Side-chain swaps in a minibinder against a DUF3990 domain-containing protein

The target is a DUF3990 domain-containing protein from Clostridia.

Target sequence: MEYKNNMNVIYHGSHIVNEKPSIIKDRYTKDFGYGFYCTRNKDEAIAESKIYKTPVVNVYELKDISGLKVKVFEEYNEEWLDFVAGCKNGGIHDYDVVEGFTTNDEIYEDIDAYLSGNIDKVAYLKLIKEECNKRQISFHNARALSKVVFLGSHTLK

Starting binder sequence: LEEIVREAEYELEYATYYHKDRFETLARLFKGVLDAVLAQKDQGVSKKTVAEKKKRVIKQYKERFKRIAREYKEDLKDIVEELKEALEEAGQ

Predicted complex (target, then binder):
């Protein structure tokens, strides 16, 4: 895929070409709540698409988001973990865009392991650092999605 | 419609990936937590306390592996039910 060097490009791995993404209710709770989730890493989007028989990588330009309410977690720390836990428990936030590390349900569940006294929270966070090395950017309303402009797609074999 | 069946298939593919990813992540975390507990012996924690924590960790993670399997089966049942409902609506 060939794009301008100064273009802010994000990717979404899927089973379909998704020219006009929307926020839909998924079966599984997402780390930052309901939203449209992208990655800045093309290889991560490729890998996600390949879980399907018809793998498609959608490519978007991310327009200027400086006028939006944006949360960026630069580290995976207690703040990030508490935010994710809140979203996984049905909490609602008012950010338009969130960017930060990925989790899964098992990483979230290991907070309870530290609470049972097996290891402390600092040891837990150190342990999951190797598991939470991927980043995602999420768009939580139509205002945020207006900044996500389709550039094209690549159907993989 | 064939589209209804295809959508159910894509949901199945993702559910299978999702729970497989949970299982693999849990296996790595299990090893990491066990290693961290065993290392406490070198950090002044008694052998008896380390043995008790080890037994507790094994029990906790065994139940978590079982929960993944149960939740996967529940998701498969939900996907099938949603497919049935969509096919019934399309047939009316």
């Amino acid at each position: 895929m060939e794009y301008k060097n100064n273009m802010n490009v994000i990717y979404h791995g899927s089973h379909i070409v998704n020219e006009k993404p929307s926020i839909i209710k998924d079966r599984y709770t997402k780390d930052f709540g309901y939203g449209f989730y992208c990655t800045r890493n093309k290889d991560e989007a490729i890998a996600e698409s390949k879980i399907y028989k018809t793998p498609v990588v959608n490519v978007y330009e991310l327009k200027d988001i400086s006028g939006l309410k944006v949360k960026v977690f630069e580290e995976y720390n207690e703040e990030w973990l508490d935010f994710v836990a809140g979203c996984k428990n049905g909490g609602i936030h008012d950010y338009d865009v969130v960017e930060g590390f990925t989790t899964n349900d098992e990483i979230y569940e290991d907070i309870d392991a530290y609470l049972s006294g097996n290891i402390d929270k600092v040891a837990y966070l150190k342990l999951i650092k190797e598991e939470c090395n991927k980043r995602q950017i999420s768009f939580h309303n139509a205002r945020a999605l207006s900044k996500v402009v389709f550039l094209g797609s690549h159907t993989l074999k | 419609l064939e589209e209804i069946v295809r959508e159910a298939e894509y949901e199945l593919e993702y559910a299978t990936y999702y729970h497989k990813d949970r299982f693999e992540t849990l296996a790595r975390l299990f090893k990491g937590v066990l290693d961290a507990v065993l290392a406490q012996k070198d950090q002044g924690v008694s052998k008896k306390t380390v043995a008790e924590k080890k037994k507790r960790v094994i029990k906790q993670y065994k139940e978590r592996f079982k929960r993944i399997a149960r939740e996967y089966k529940e998701d498969l049942k939900d996907i099938v039910e949603e497919l049935k409902e969509a096919l019934e609506e399309a047939g009316q």

All structures are computed, and each outcome comes from comparing predicted interfaces, not from measurement.

The first variant changes the binder's glutamate 11 to aspartate, and predicted binding is unchanged from the parent, the best design so far. Either acid forms a salt bridge from the first helix to the target's loop residue Arg27, so the shorter reach seems sufficient.

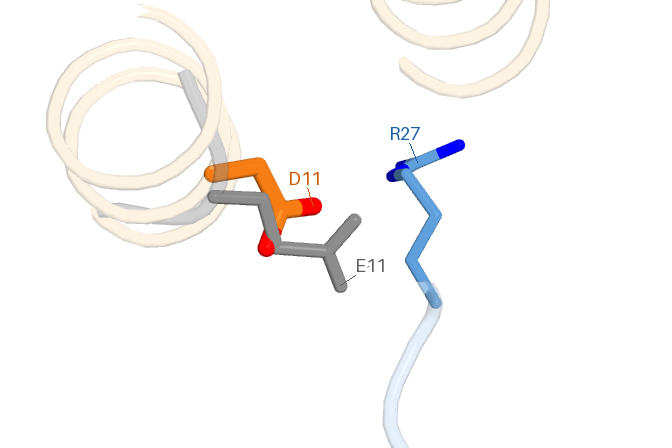
Glutamate 11 to aspartate beside Arg27, with the old side chain gray, the new one orange and target residues blue. Here and below, any dashes link polar atoms that lie close in one sampled model; some don't hold up in repeat predictions, and the text doesn't count them.

Swapping glutamate 82 to aspartate, in the second helix, also leaves predicted binding level. This position pairs with the same target arginine, and the salt bridge again survives shortening.

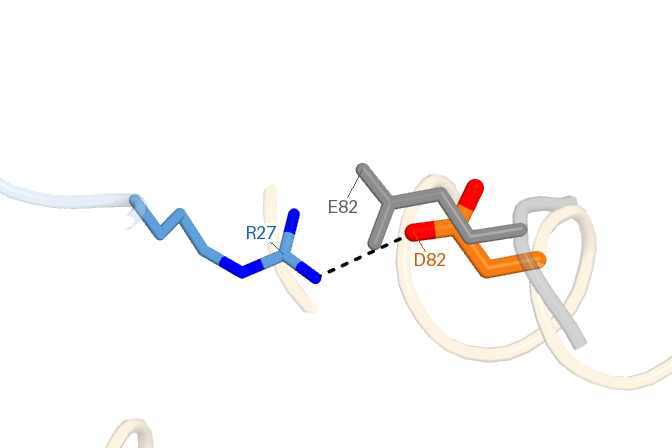
Glutamate 82 to aspartate, with the target's Arg27.

Leucine 26 to alanine, combined with arginine 67 to serine, makes no appreciable difference to predicted binding. Ala26 nestles against the target's Glu106, which leucine only grazed, while Ser67 gives up a salt bridge to the target's Glu109. That bridge may be dispensable, or its loss may be offset.

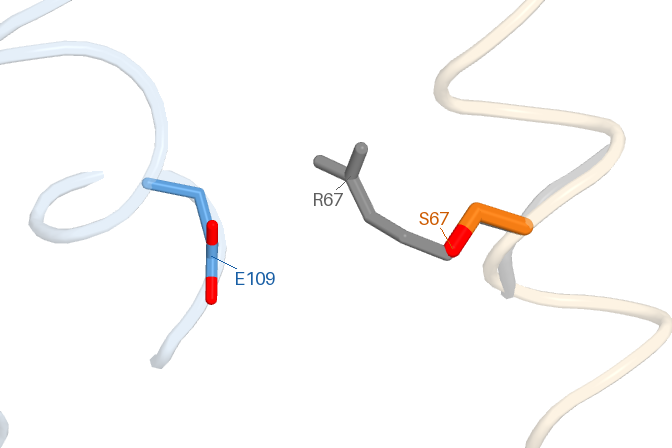
Arginine 67 to serine, with the target's Glu109.

With tyrosine 18 to glutamine, predicted binding is reduced. The tyrosine, in the first helix, rests against the target's Tyr28 and hydrogen-bonds to its Asp105, whereas the variant cannot be placed reliably on the target. Glutamine can form hydrogen bonds but has no broad ring, so lost packing is a plausible cause.

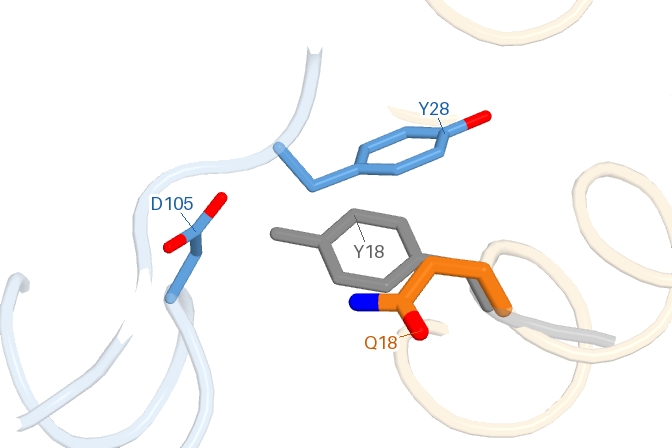
Tyrosine 18 to glutamine, with the target's Tyr28 and Asp105.

Predicted binding holds steady when the swap is tyrosine 17 to tryptophan. Both rings lie against the target's helical Ile51, and the extra aromatic surface finds no new partner.

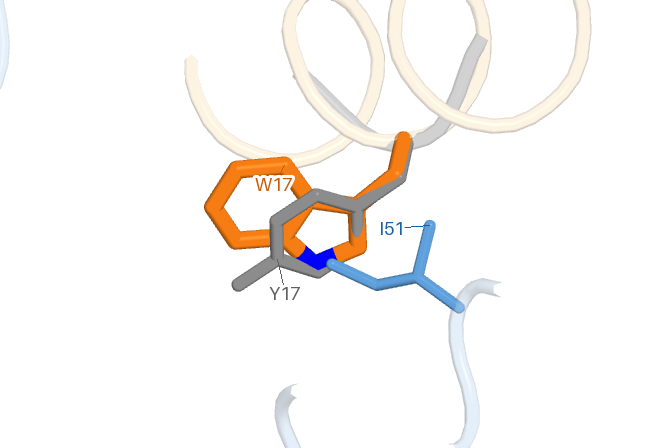
Tyrosine 17 to tryptophan, with the target's Ile51.

The next variant pairs alanine 15 to serine with arginine 67 to isoleucine, and predicted binding is unchanged. Ser15 turns a glancing contact with the target's Tyr28 into a hydrogen bond, while Ile67 abandons the target's Glu109. Losing that salt bridge is again tolerated, which suggests it contributes little.

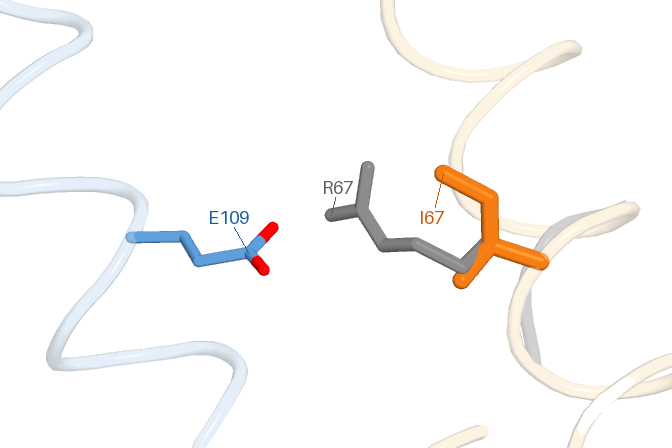
Arginine 67 to isoleucine, with the target's Glu109.

Changing tyrosine 14 to leucine leaves predicted binding about the same. The tyrosine spans the target's Tyr28, Ile51 and Tyr52, while leucine keeps Tyr28 and trades the others for Asp26. The binder's Tyr10 gains a hydrogen bond to that aspartate and its Ala15 settles against Tyr28, perhaps compensating for the missing ring.

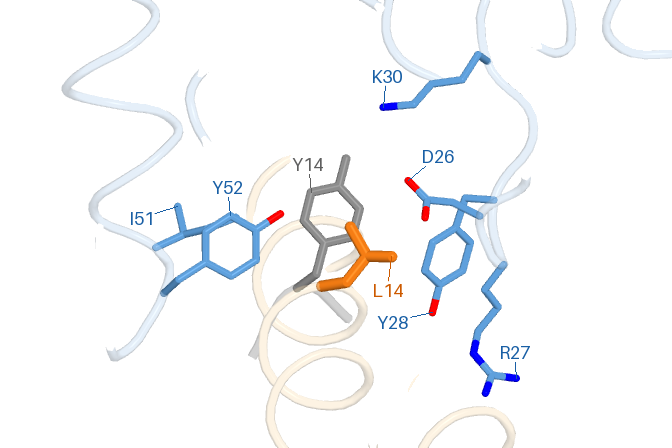
Tyrosine 14 to leucine, with target residues including Asp26, Tyr28, Ile51 and Tyr52.

For tyrosine 18 to tryptophan, predicted binding is unchanged. Tryptophan keeps the contact with the target's Tyr28 but drops the hydrogen bond to Asp105, while the binder's Tyr14 and His19 gain hydrogen bonds to the target's Lys30 and Tyr28, respectively. Set beside the glutamine result, this suggests that the ring matters more than the hydroxyl.

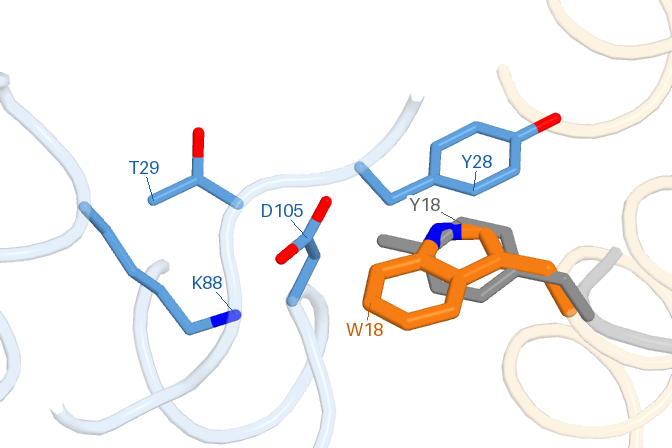
Tyrosine 18 to tryptophan, with target residues including Tyr28 and Asp105.

Glutamate 7 to alanine together with glycine 32 to lysine improves predicted binding. Both lie in the first helix. Glu7 only brushed the target's His15, and alanine has no lasting contact. Where glycine scarcely reached the target's Leu127, lysine lies along it, hydrogen-bonds to its backbone and forms salt bridges with Glu130 and Glu131. The binder's Arg6 also gains a hydrogen bond to the target's Thr54. A long, positive side chain suits this hydrophobic patch edged with acids, although neither swap is tested alone. This variant becomes the parent.

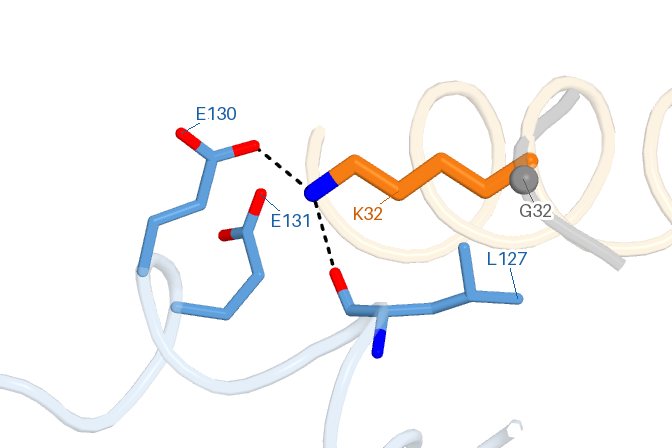
Glycine 32 to lysine, with the target's Leu127, Glu130 and Glu131.

When arginine 64 to glutamate accompanies aspartate 75 to asparagine, both in the second helix, predicted binding is reduced. Arg64 forms salt bridges with the target's Glu106 and Asp110 and leans on Tyr114; glutamate instead brings negative charge close to those acids. Asn75 preserves the aspartate's packing and hydrogen bond with the target's Tyr28. Repulsion is the likelier explanation, but the swaps are not separated.

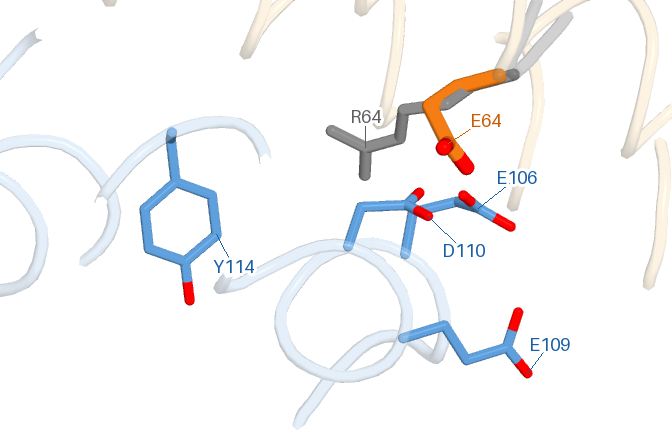
Arginine 64 to glutamate, with the target's Glu106, Glu109, Asp110 and Tyr114.

A lone swap of aspartate 75 to glutamate reduces predicted binding. The longer acid keeps its hold on the target's Tyr28 and adds a salt bridge to Arg27. However, the binder's Arg6, Tyr10 and Glu13 lose contacts with the target loop from Tyr52 to Thr54. The added length may shift the binder, costing more than the new bridge supplies.

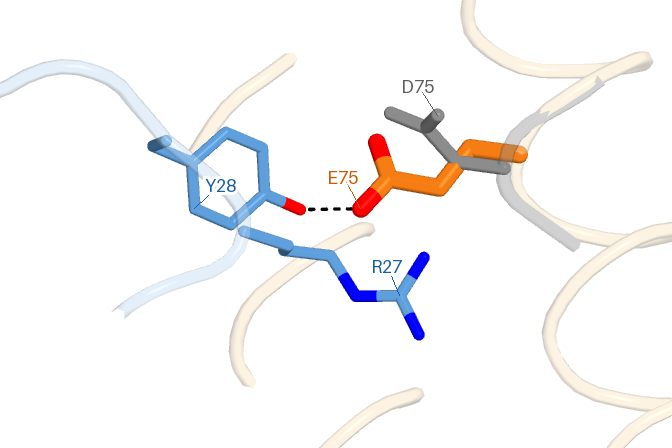
Aspartate 75 to glutamate, with the target's Arg27 and Tyr28.

Predicted binding is improved by alanine 69 to proline, in the second helix. Neither residue steadily touches the target, and the binder's Thr25 loses its packing against the target's Ile107, so the contacts do not explain the gain. Proline often bends a helix and might act through the binder's shape. The swap is carried into the parent.

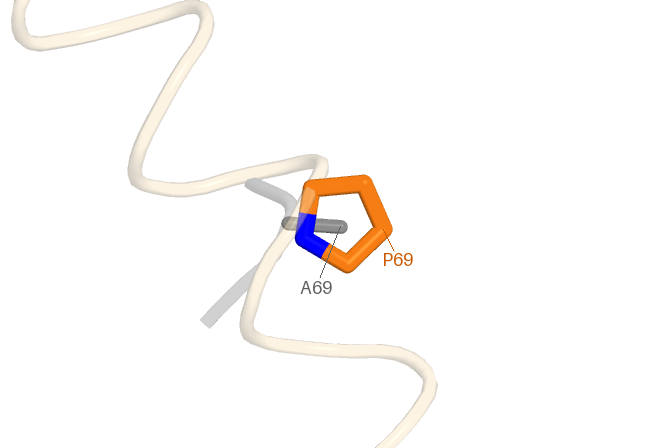
Alanine 69 to proline, with no target residue near enough to draw.

Combining alanine 36 to glutamate with lysine 54 to arginine has no clear effect on predicted binding. Glu36 presses against the target's Ile119 and Leu127, which alanine hardly reached, but the binder's Val37 loses contact with the target's Asn118. Position 54 has no stable target partner in either form.

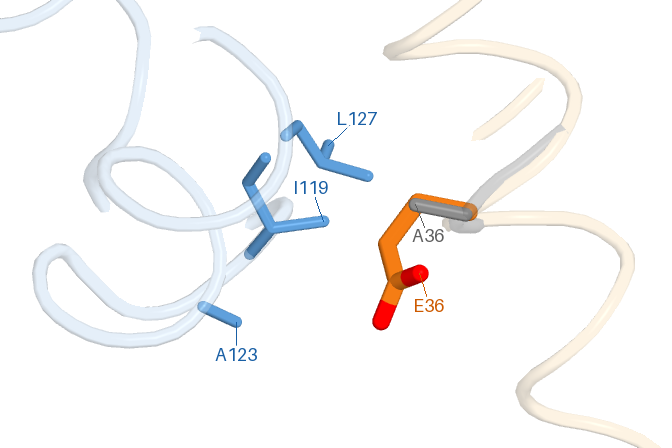
Alanine 36 to glutamate, with the target's Ile119, Ala123 and Leu127.

Histidine 19 to phenylalanine, made along with lysine 54 to arginine, greatly reduces predicted binding. Phenylalanine sits against the target's Tyr28, which histidine only skimmed, yet the binder's Arg6, Glu9 and Tyr14 lose contacts with the target's Thr54, Lys53 and Ile51, respectively. Arg54 again has no steady partner and was tolerated in the previous variant. Suspicion therefore falls on Phe19, which may displace the first helix, though it is not tested alone.

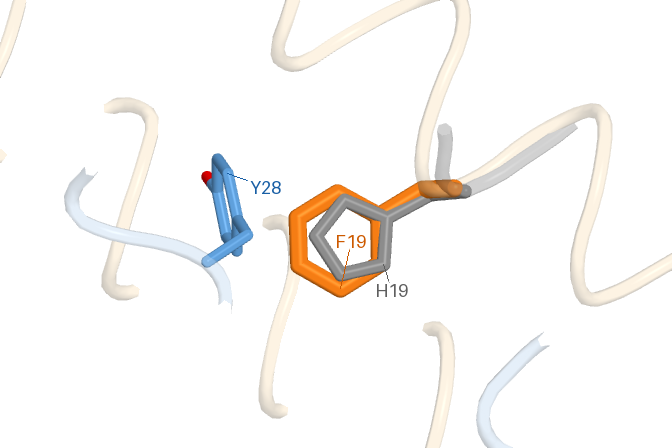
Histidine 19 to phenylalanine, with the target's Tyr28.

With tyrosine 17 to isoleucine and valine 57 to glutamine, predicted binding is sharply reduced. In the parent, Tyr17 covers the target's Ile51, and Val57, in the second helix, touches the target's Asn118. The variant has no dependable binding position, so its contacts cannot be read. Either the lost ring or the longer, polar glutamine could be responsible.

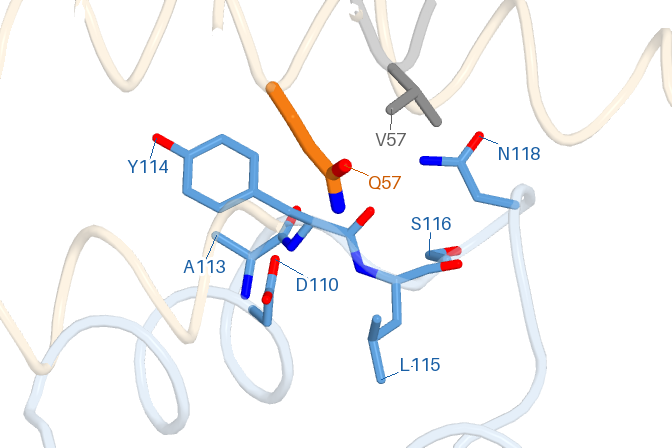
Valine 57 to glutamine, with the variant overlaid on the parent's pose and target residues including Tyr114 and Asn118.

Swapping leucine 76 to lysine improves predicted binding. This second-helix position makes no persistent target contact before or after, although the binder's distant Leu29 now meets the target's Ile128. The effect is presumably indirect, and the contacts leave its cause unclear. Lys76 joins the parent.

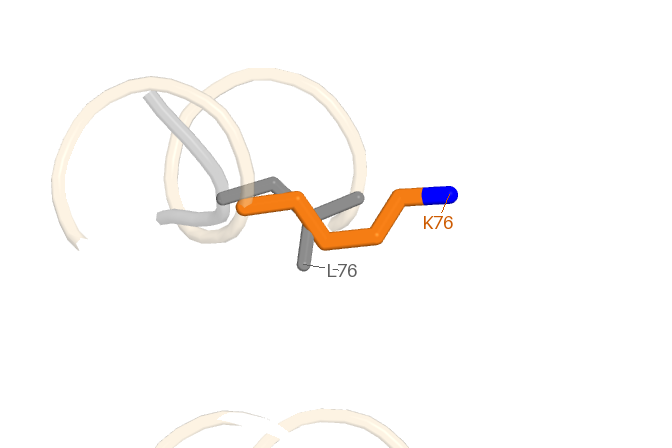
Leucine 76 to lysine, with no target residue near enough to draw.

For glutamate 13 to aspartate, in the first helix, predicted binding is reduced. Both acids touch the target's Tyr52, but aspartate replaces a hydrogen bond to the Lys53 backbone with a salt bridge to its side chain. The binder's Glu9 loses its own bridge to that lysine, and Arg6 lets go of the target's His15 and Thr54. Glutamate's reach seems to keep this network aligned.

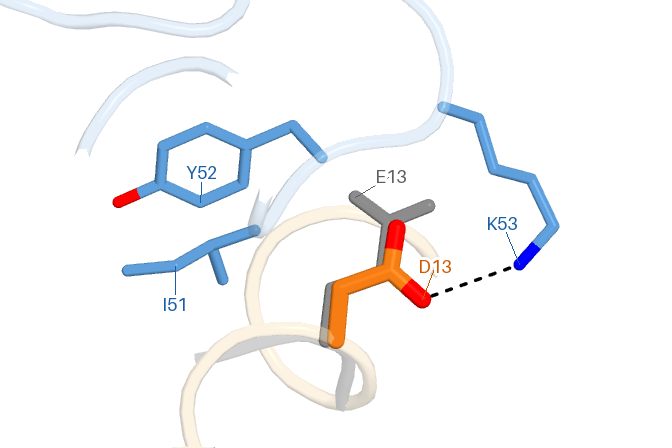
Glutamate 13 to aspartate, with the target's Ile51, Tyr52 and Lys53.

The best design carries glutamate 7 to alanine, glycine 32 to lysine, alanine 69 to proline and leucine 76 to lysine. Its interface is modelled with confidence, and predicted binding is greatly improved over the start.

Final binder sequence: LEEIVRAAEYELEYATYYHKDRFETLARLFKKVLDAVLAQKDQGVSKKTVAEKKKRVIKQYKERFKRIPREYKEDKKDIVEELKEALEEAGQ

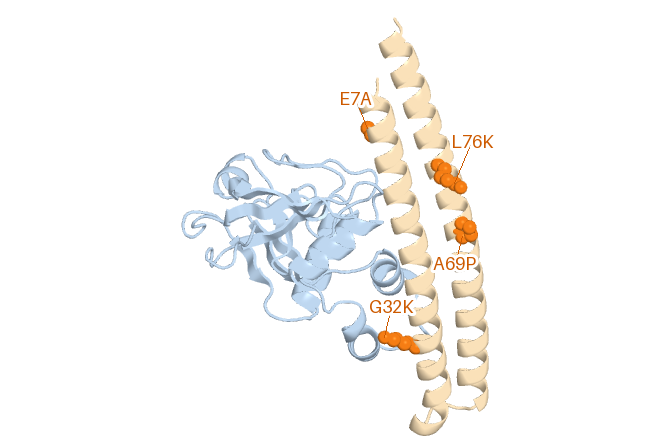
The final complex, with the target pale blue, the binder pale orange and side chains that differ from the start as orange spheres.

Against this target, the predictions favor a first helix that covers the target's Tyr28, Ile51 and Tyr52 with large side chains. Binder position 18 prefers an aromatic ring, position 17 accepts tyrosine or tryptophan, and position 14 also tolerates leucine. The target loop around Lys53 is best served by glutamate at binder position 13, flanked by Glu9 and Arg6. Lysine appears to suit binder position 32, though the final model retains only its contact with the target's Leu127.

On the second helix, the predictions favor arginine at 64, facing the target's Glu106 and Asp110, and aspartate at 75, beside the target's Tyr28. Pro69 and Lys76 help without steady target contacts. Binder position 67 is permissive, and either acid serves at 11 or 82. The swaps to avoid are glutamine at 18, aspartate at 13 and glutamate at 75. On evidence from paired swaps, so are an acid at 64, phenylalanine at 19, and isoleucine at 17 combined with glutamine at 57. A new local contact is a poor trade in these models when it loosens the hold on the target's Ile51 to Thr54 stretch.